# Designing an antibody against a CopG family transcriptional regulator

The target is a CopG family transcriptional regulator from Gammaproteobacteria: MKRLKCLLSALLLASSMTTVAGEAAADKEMTVYRSPTCGCCGKWIAHVKHNHFAIKDIVSDDMQAVKQKFGVPSELSSCHTAIVDGYVIEGHVPAADIEKLLKTKPNVVGISAPGMPMGSPGMEMGGRQDDYTVVSFDKDGKAQVFSEHKAGQ

The starting antibody Fv, numbered sequentially along each chain: VH: EVQLVQSGAEVKKPGDSLKISCKGSGYNFNKYWIGWVRQKPGKGLEWMGIIEPRYLIIRYSPSSLGQVSISVDKSISTAYLQWSSLKASDTAMYYCARAKVVKYKYEFTTYEDYWGQGTLVTVSS VL: QSVLTQPPSVSAAPGQKVTISCSGSNSFTGLSYVSWYQQLPETAPKLLIYENTKRPSGIPDRFSGSKSGTSATLGITGLQTGDEADYYCGTVDSDDQTAVFGTGTKVTVL

Computed backbone of the complex, before any changes:
């Protein structure tokens, strides 16, 4: 039987996939909702653009309605709300945590860097650094620690 | 009995660093938020910020953002307010308060149900 | 930056009623809850009213709270000399999820 030829065909697909891999990395679209007055959102958007997200930037005058629509718990809310690959990204979440979320694909609604923790991406305020937590949340609003960010680490 | 005990009064100079503390007792520290409120001489209450101890959810007022740091040490049920470089305009009474969070659909509000005794910070040349 | 405006002062004789208004921006309309605080001279603030109308244990019913679409009100009936204090409203600004206090009202008992 010709099962060895099917394995060789899979190897040729693996070679083709090495030339196509850059295509997937360049194409992740992220939709960002922000208020007209959000001063820090632009720096976070620059951070995620630098990390290979294509940004659709939507200005909303009713961010509470946006957060309600996407199931962001009020305690976990921040200044902006983003959507990527069906996940909610709330606030100044580091791109590395977004990449971890998209790689591991947990059964959650999204992740949040709640409030405005200093030293998070776009919140670099004169070298000051808060300890802060990126938190996952499910459809019932239950939270779990997703990653921890310690000052000086 | 719920108590919030703050560190003692401070006399400082412009440019000094300072870290003041607020120790909670008589309740589960991780179940409540801790707010910081300043009162300049002869003035009203000014909300500075709040921290949730379990997930380190931190919110600052616009005037406090980038000016102070709010933190906790859960192992000793203590919240902190910290400056890297004090100004004369930082002269005030600083209160910590336990904040209860009430959910209402996709909104929340807080109220400060127990208050510390205050820490007087005097910053003068 | 949201501002909750209160009258700077009110006064009345013992036994009378005073009311203190608290008004703010349109974001105040539709917020679920307002709180009120009493600050006696040289002391820390104390919670009087939470969730618009509720009193903590130990707060007498002569203190009452209400909220309309654009303002909140603290009522003090049966005014006593021990009520001479500063009073503050408080709420959370829905735009940035930060708390704010009112400008404060001094109550004087004549």
């Amino acid at each position: 039987m010709k099962r060895l030829k099917c394995l060789l065909s899979a190897l040729l697909l693996a070679s083709s996939m090495t030339t196509v891999a850059g295509e997937a990395a360049a194409d992740k679209e992220m939709t960002v909702y922000r208020s007209p007055t959000c001063g820090c959102c632009g720096k976070w958007i620059a951070h995620v653009k630098h990390n290979h997200f294509a940004i659709k930037d939507i200005v909303s005058d009713d961010m509470q309605a946006v957060k309600q629509k996407f199931g962001v718990p009020s305690e976990l809310s921040s200044c902006h709300t983003a959507i990527v690959d069906g996940y909610v990204i709330e606030g100044h979440v580091p791109a590395a945590d977004i990449e971890k979320l998209l790689k591991t694909k947990p059964n959650v609604v999204g992740i949040s860097a709640p409030g405005m923790p200093m030293g998070s991406p776009g919140m670099e305020m004169g070298g000051r650094q808060d300890d802060y937590t990126v938190v996952s949340f499910d459809k019932d609003g239950k939270a779990q620690v997703f990653s921890e960010h310690k000052a000086g680490q | 009995e719920v108590q919030l005990v703050q560190s003692g009064a401070e006399v400082k100079k412009p440019g000094d660093s300072l870290k003041i503390s607020c120790k909670g007792s008589g309740y589960n520290f991780n179940k409540y938020w801790i707010g910081w409120v300043r009162q300049k001489p002869g003035k009203g209450l000014e909300w500075m910020g709040i921290i949730e101890p379990r997930y380190l959810i931190i919110r600052y007022s616009p005037s406090s953002l980038g000016q102070v740091s709010i933190s906790v040490d859960k192992s000793i049920s203590t919240a902190y307010l910290q400056w890297s470089s004090l100004k004369a305009s930082d002269t005030a009474m600083y209160y910590c308060a336990r904040a209860k969070v009430v959910k209402y659909k996709y909104e929340f509000t807080t109220y400060e149900d127990y208050w510390g005794q205050g820490t007087l910070v005097t910053v003068s040349s | 930056q949201s501002v909750l405006t209160q009258p700077p002062s009110v006064s009345a004789a013992p036994g009378q009623k005073v009311t203190i208004s608290c008004s703010g921006s349109n974001s105040f309309t539709g917020l679920s809850y307002v709180s009120w605080y009493q600050q006696l001279p040289e002391t820390a603030p104390k919670l009087l009213i939470y969730e618009n109308t509720k009193r903590p244990s130990g707060i007498p019913d002569r203190f009452s709270g209400s909220k309309s679409g654009t303002s909140a009100t603290l009522g003090i009936t049966g005014l006593q000399t021990g009520d001479e204090a500063d009073y503050y409203c408080g709420t959370v600004d829905s735009d940035d999820q930060t708390a704010v206090f009112g400008t404060g009202t001094k109550v004087t008992v004549l």

Every structure here is a computed model, and every binding outcome is a prediction from those models rather than a measurement.

## 1. Heavy Ile57Ser

Does heavy Ile57Ser tend to improve binding or spoil it? It is predicted to spoil it badly. In the template, our best design so far, this CDR-H2 isoleucine rests against target Pro114. With serine, the antibody cannot be placed reliably on the target. A small polar side chain is probably a poor partner for the nonpolar proline ring, and Ile57 stays.

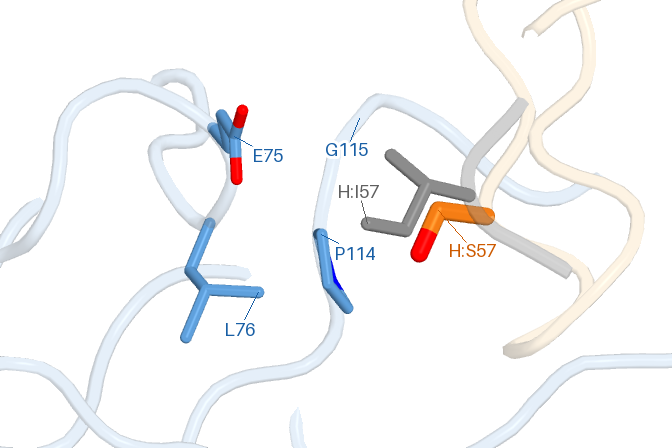
Heavy Ile57Ser overlaid on the template's pose near target Leu76 and Pro114, with the old side chain gray, the new one orange and target residues blue. Dashes in these pictures mark polar contacts in a single prediction; the text counts only contacts that most of the models share.

## 2. Light Ser94Gly

A colleague thinks light Ser94Gly binds more poorly than the template; would you agree? Predicted binding is in fact comparable. The backbone of this CDR-L3 serine hydrogen-bonds to target Gln64, while glycine makes no lasting contact. That bond appears dispensable, but with nothing gained we keep the template.

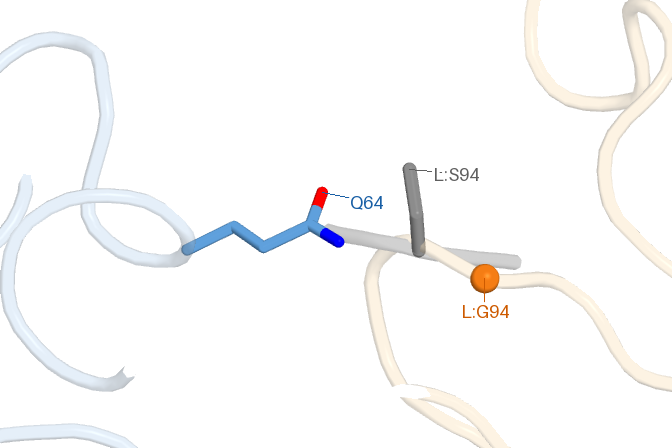
Light Ser94Gly beside target Gln64.

## 3. Heavy Phe108Pro

Does heavy Phe108Pro retain, exceed or fall short of the template's binding? It falls short in the prediction. The CDR-H3 phenylalanine lies against target Ser74 and Glu75, whereas proline reaches only Ser74. Losing the broad aromatic surface may be the cost, although proline could also distort the loop. We keep phenylalanine.

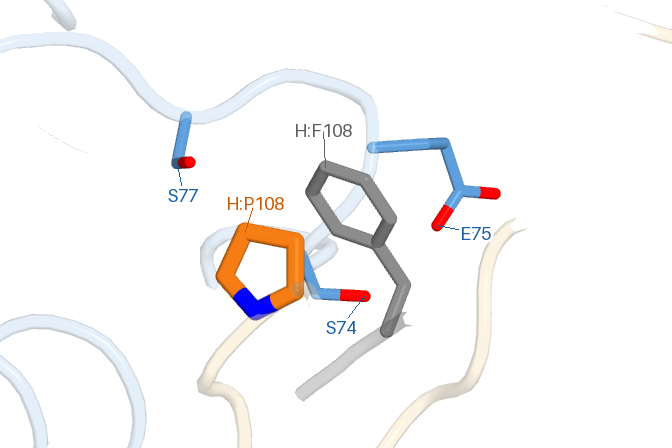
Heavy Phe108Pro with target Ser74, Glu75 and Ser77.

## 4. Heavy Glu107Lys

As we decide what to keep, should we expect heavy Glu107Lys to bind worse than the template? No, it is expected to bind about as well. The CDR-H3 glutamate presses against target Gln64 and hydrogen-bonds to it; lysine only grazes target Gln64 and Ser74. The negative charge seems unnecessary here, but the template stands.

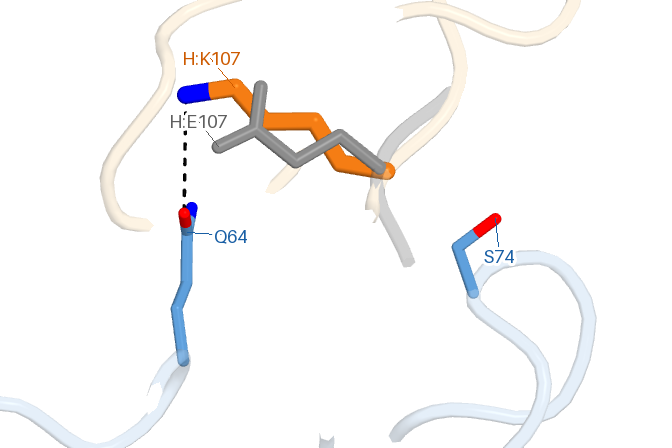
Heavy Glu107Lys near target Gln64 and Ser74.

## 5. Light Gln97Gly

Does light Gln97Gly leave affinity intact? Yes, predicted affinity is about the same. This CDR-L3 glutamine only brushes target Ser74 and Ser77, and glycine gives up even that. Elsewhere, heavy Lys103 gains a salt bridge to target Glu75, while heavy Glu107 stops packing against target Gln64. These shifts may offset each other, and the mutation is not adopted.

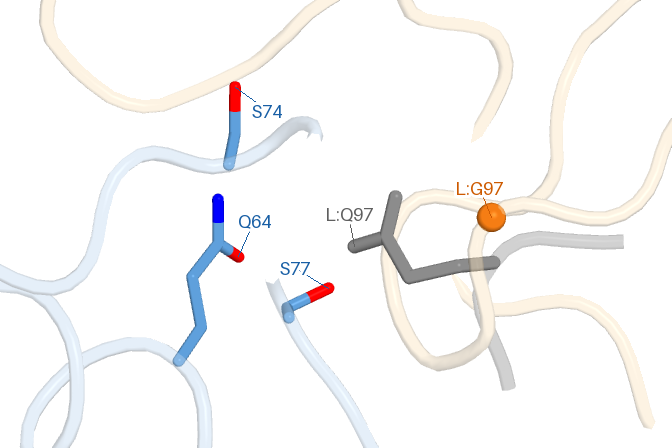
Light Gln97Gly with target Gln64, Ser74 and Ser77.

## 6. Heavy Tyr55Ser

Would you say heavy Tyr55Ser helps binding or harms it? It harms modelled binding severely. This CDR-H2 tyrosine covers target Val135, Ala143 and Val145 and hydrogen-bonds to the backbone of that alanine, while its own backbone bonds to target Thr133. The serine mutant finds no dependable binding position. Serine keeps a hydroxyl, but presumably lacks the reach and surface to fit these nonpolar strand residues. Tyrosine stays.

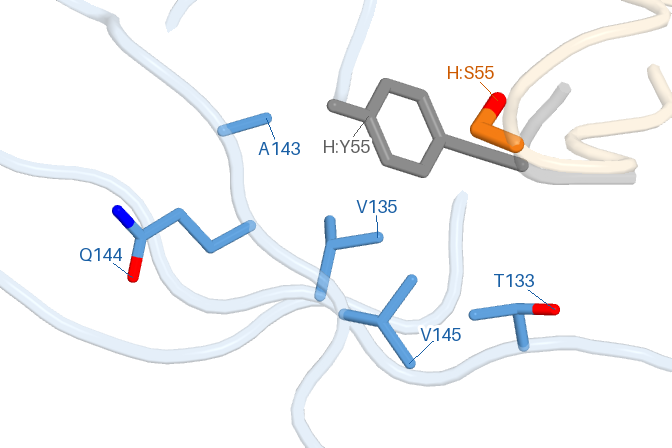
Heavy Tyr55Ser with target Thr133, Val135, Ala143 and Val145.

## 7. Heavy Glu107Arg

Is it true, as a colleague suspects, that heavy Glu107Arg binds more poorly than the template? No, it is predicted to bind more strongly, and it becomes the template. Arginine still lies against target Gln64, though glutamate's hydrogen bond is gone. Positive charge alone is an unlikely reason, since lysine brings no gain. Arginine's flat guanidinium group may suit the glutamine's amide, but the contacts do not settle this.

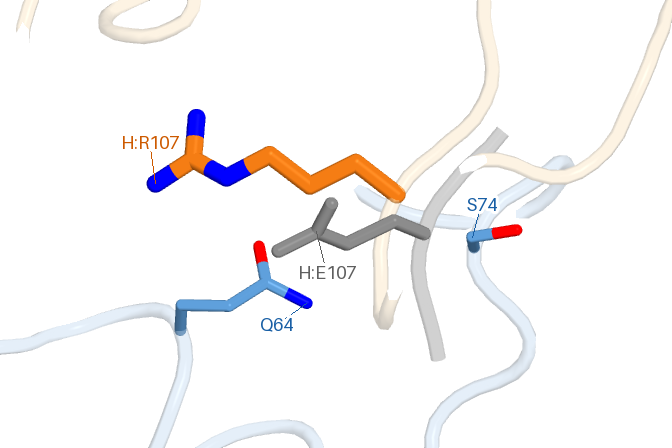
Heavy Glu107Arg near target Gln64 and Ser74.

## 8. Heavy Ile57Thr

Will heavy Ile57Thr match, exceed or fall short of the new template? Its computed binding falls far short. Where isoleucine meets target Pro114, threonine leaves us without a trustworthy model of the complex. Threonine shares isoleucine's branching but is shorter and polar, which suggests that branching cannot substitute for nonpolar bulk. We set the mutant aside.

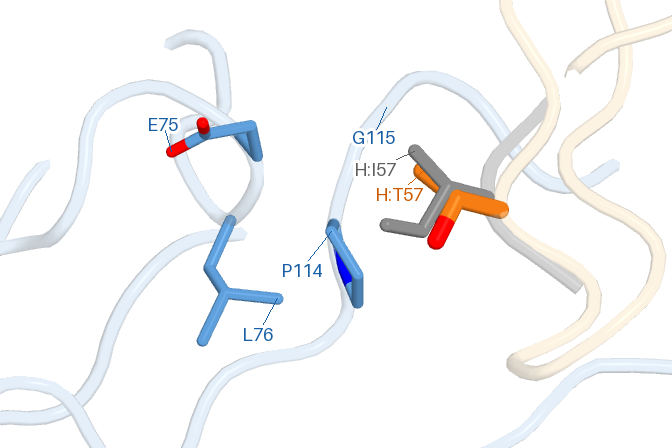
Heavy Ile57Thr overlaid on the template's pose near target Leu76, Pro114 and Gly115.

## 9. Light Ser94Val

Should light Ser94Val bind worse than the template? Yes, it is predicted to, so serine stays. In this template the serine no longer holds a persistent contact with the target, and neither does valine. Meanwhile, the backbone of heavy Gly66 loses its hydrogen bond to target Arg128. A loss on the other chain hints at an indirect effect on how the antibody sits.

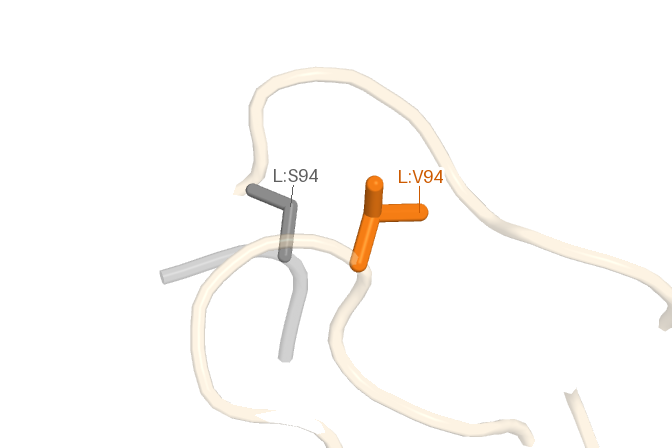
Light Ser94Val, with no target residue close enough to draw.

## 10. Heavy Glu52Phe

Is affinity preserved with heavy Glu52Phe? No, predicted affinity drops sharply, and we keep glutamate. Neither side chain at this CDR-H2 position consistently touches the target, so the contacts do not explain the result. One possibility is that the bulky ring disturbs the loop carrying heavy Tyr55 and Ile57.

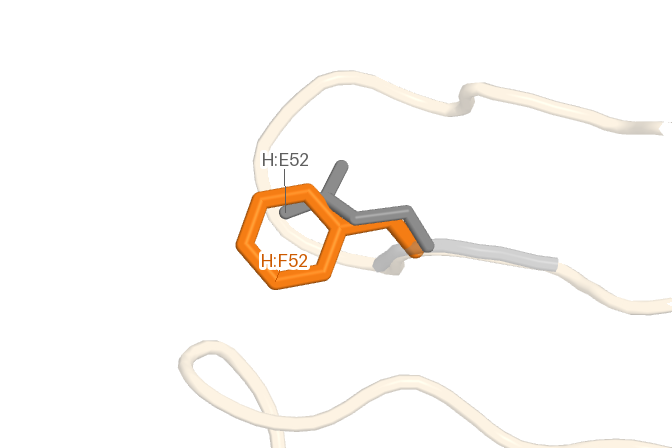
Heavy Glu52Phe, with no target residue within drawing range.

## 11. Heavy Val101Pro

Is heavy Val101Pro likely to improve binding or spoil it? It improves predicted binding and joins heavy Arg107 in the template. Both valine and proline at this CDR-H3 position merely graze target Glu75, so no new contact accounts for the gain. Proline restricts the backbone and may steady a useful loop shape. Recall that it has the opposite outcome at heavy position 108, where it replaces an aromatic contact.

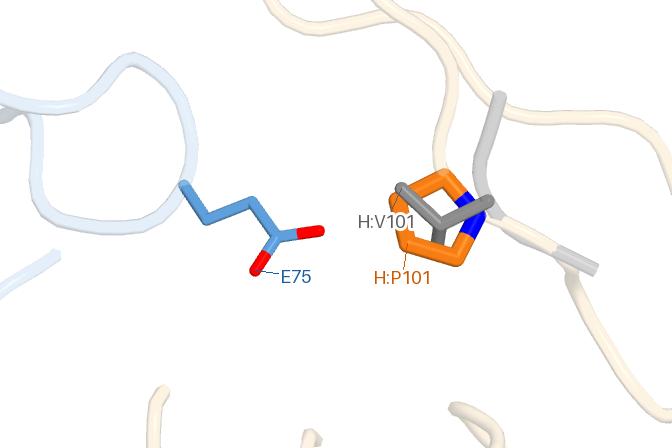
Heavy Val101Pro beside target Glu75.

## 12. Light Asp95Asn

Would you side with a colleague who expects light Asp95Asn to bind more poorly? The prediction does: binding is weaker, and aspartate stays. Neither residue at this CDR-L3 position engages the target steadily. However, nearby light Gln97 loses both its packing against target Ser78 and its hydrogen bond to that residue's backbone. Since the mutation removes a charge while roughly keeping shape, the charge may help arrange the loop.

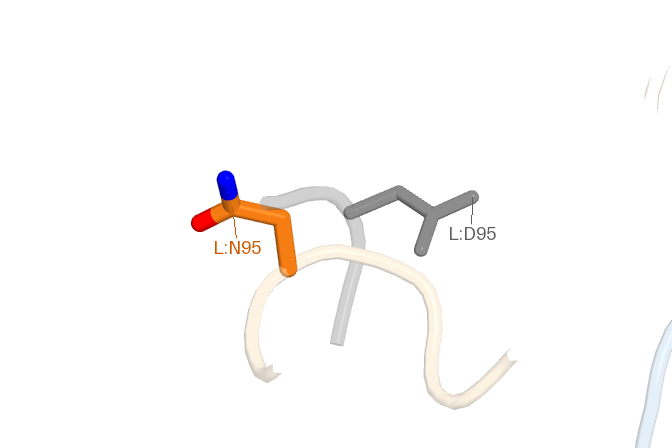
Light Asp95Asn, with no target residue near enough to show.

## 13. Heavy Glu52Phe

With heavy Pro101 in place, does heavy Glu52Phe retain, exceed or fall short of the template's binding? It again falls far short in the prediction and is dropped. The position still has no stable target contact. Heavy Arg59 loses its hydrogen bond to the backbone of target Glu75, and light Gln97 lets go of target Ser78, although light Ser94 gains a backbone bond to target Gln64. Such scattered changes suggest that the ring rearranges the binding surface.

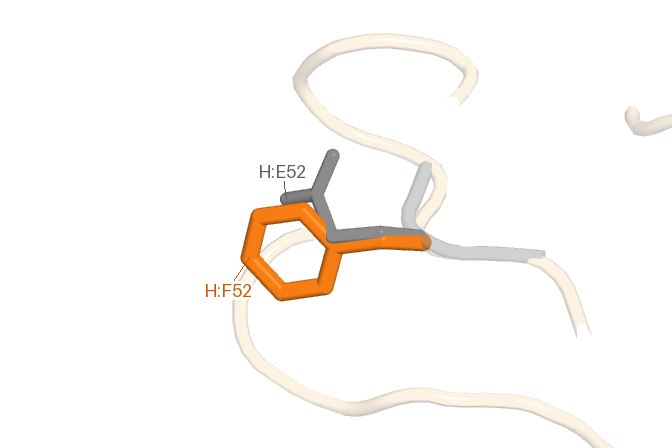
Heavy Glu52Phe in close-up, with no target residue close enough to draw.

## 14. Light Ser94Val

On this template, should we expect light Ser94Val to bind worse? Yes, its modelled binding is far worse, and we do not keep it. Neither serine nor valine holds onto the target. Yet heavy Ile58 loses its backbone pairing with target Met116, heavy Leu65 leaves target Met123, and light Gln97 loses its bond to the backbone of target Ser78. The damage again looks indirect.

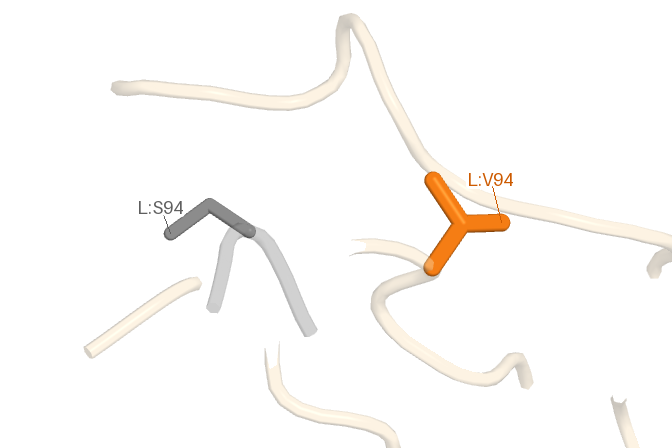
Light Ser94Val, with the template overlaid on the mutant's pose and no target residue drawn.

## 15. Heavy Ile57Arg

Does heavy Ile57Arg leave affinity intact? No, predicted affinity falls steeply. Isoleucine's fit against target Pro114 gives way to a complex with no reliable arrangement. Arginine has ample length, so size alone seems insufficient. Together, serine, threonine and arginine suggest a need for a compact hydrophobic side chain, and isoleucine remains.

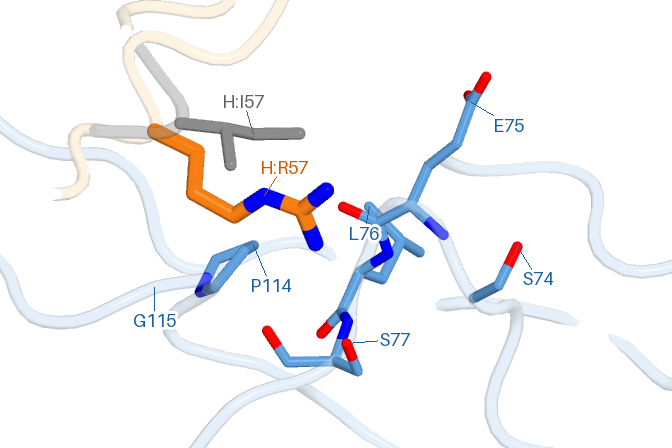
Heavy Ile57Arg overlaid on the template's pose near target Glu75, Leu76, Pro114 and Gly115.

## 16. Heavy Tyr104Ser

Does heavy Tyr104Ser tend to strengthen binding or weaken it? It is predicted to strengthen it, and the mutant becomes the template. The CDR-H3 tyrosine has no lasting target contact, while serine lightly touches target Ser74. Framework residue heavy Tyr60 also gains packing against target Met116. Removing a large ring that does little at the interface may let the antibody settle more closely.

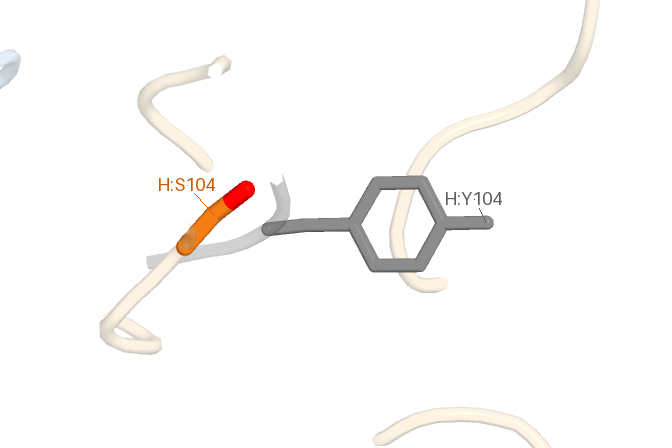
Heavy Tyr104Ser, with the preceding template overlaid on the mutant's pose and no target residue drawn.

## 17. Light Ser94Val

With heavy Ser104 present, is it true that light Ser94Val binds more poorly than the template? Yes, predicted binding is weaker, so serine stays. Valine makes a backbone hydrogen bond to target Gln64 that serine lacks here. But heavy Tyr60 parts from target Met116, heavy Pro101 parts from target Glu75, and light Gln97 loses its bond to the backbone of target Ser78. Since the starting design tolerates glycine, valine's branched bulk may be what unsettles the loop.

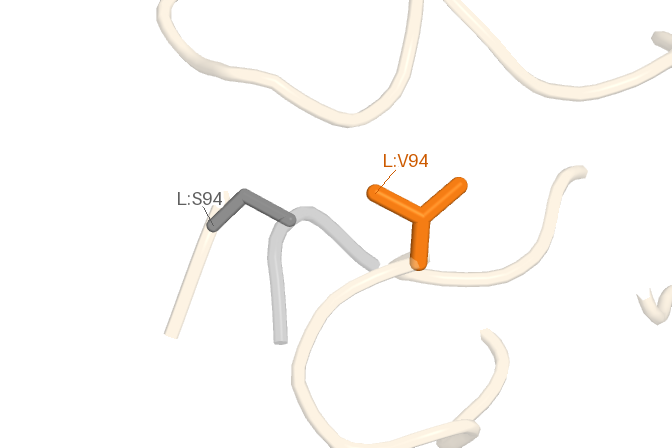
Light Ser94Val, with the template laid over the mutant's pose and no target residue in range.

## What the target wants from a binder

The best design carries heavy Val101Pro + Tyr104Ser + Glu107Arg, all in CDR-H3, and is predicted to bind far better than the start.

Its sequence: VH: EVQLVQSGAEVKKPGDSLKISCKGSGYNFNKYWIGWVRQKPGKGLEWMGIIEPRYLIIRYSPSSLGQVSISVDKSISTAYLQWSSLKASDTAMYYCARAKPVKSKYRFTTYEDYWGQGTLVTVSS VL: QSVLTQPPSVSAAPGQKVTISCSGSNSFTGLSYVSWYQQLPETAPKLLIYENTKRPSGIPDRFSGSKSGTSATLGITGLQTGDEADYYCGTVDSDDQTAVFGTGTKVTVL

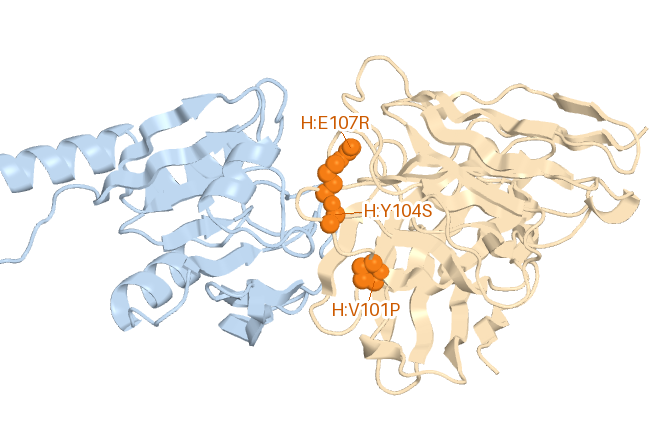
The whole final complex, with the target pale blue, the antibody pale orange and the side chains of heavy Val101Pro + Tyr104Ser + Glu107Arg as orange spheres.

The predictions favor an interface anchored by CDR-H2: an aromatic heavy Tyr55 across target Val135, Ala143 and Val145, and a hydrophobic heavy Ile57 against target Pro114. Around them, heavy Ile58 pairs with the backbone of target Met116, heavy Arg59 bonds to the backbone of target Glu75 and Ser77, and heavy Tyr60 and Leu65 cover the target's methionine-rich loop. These supporting roles come from the models and are untested by mutation.

In CDR-H3, the predictions favor proline at heavy 101, a small serine at heavy 104, arginine at heavy 107 and an aromatic ring at heavy 108 against target Ser74 and Glu75. The gains may owe more to loop shape than to direct contact; in the final model, target Gln64 is held by heavy Tyr106 and light Asp96 rather than by heavy Arg107.

They also favor avoiding serine at heavy 55, polar or charged side chains at heavy 57, and proline at heavy 108. Residues with little direct contact deserve care too: predicted binding is better with heavy Glu52, light Ser94 and light Asp95 than with phenylalanine, valine and asparagine in their respective places.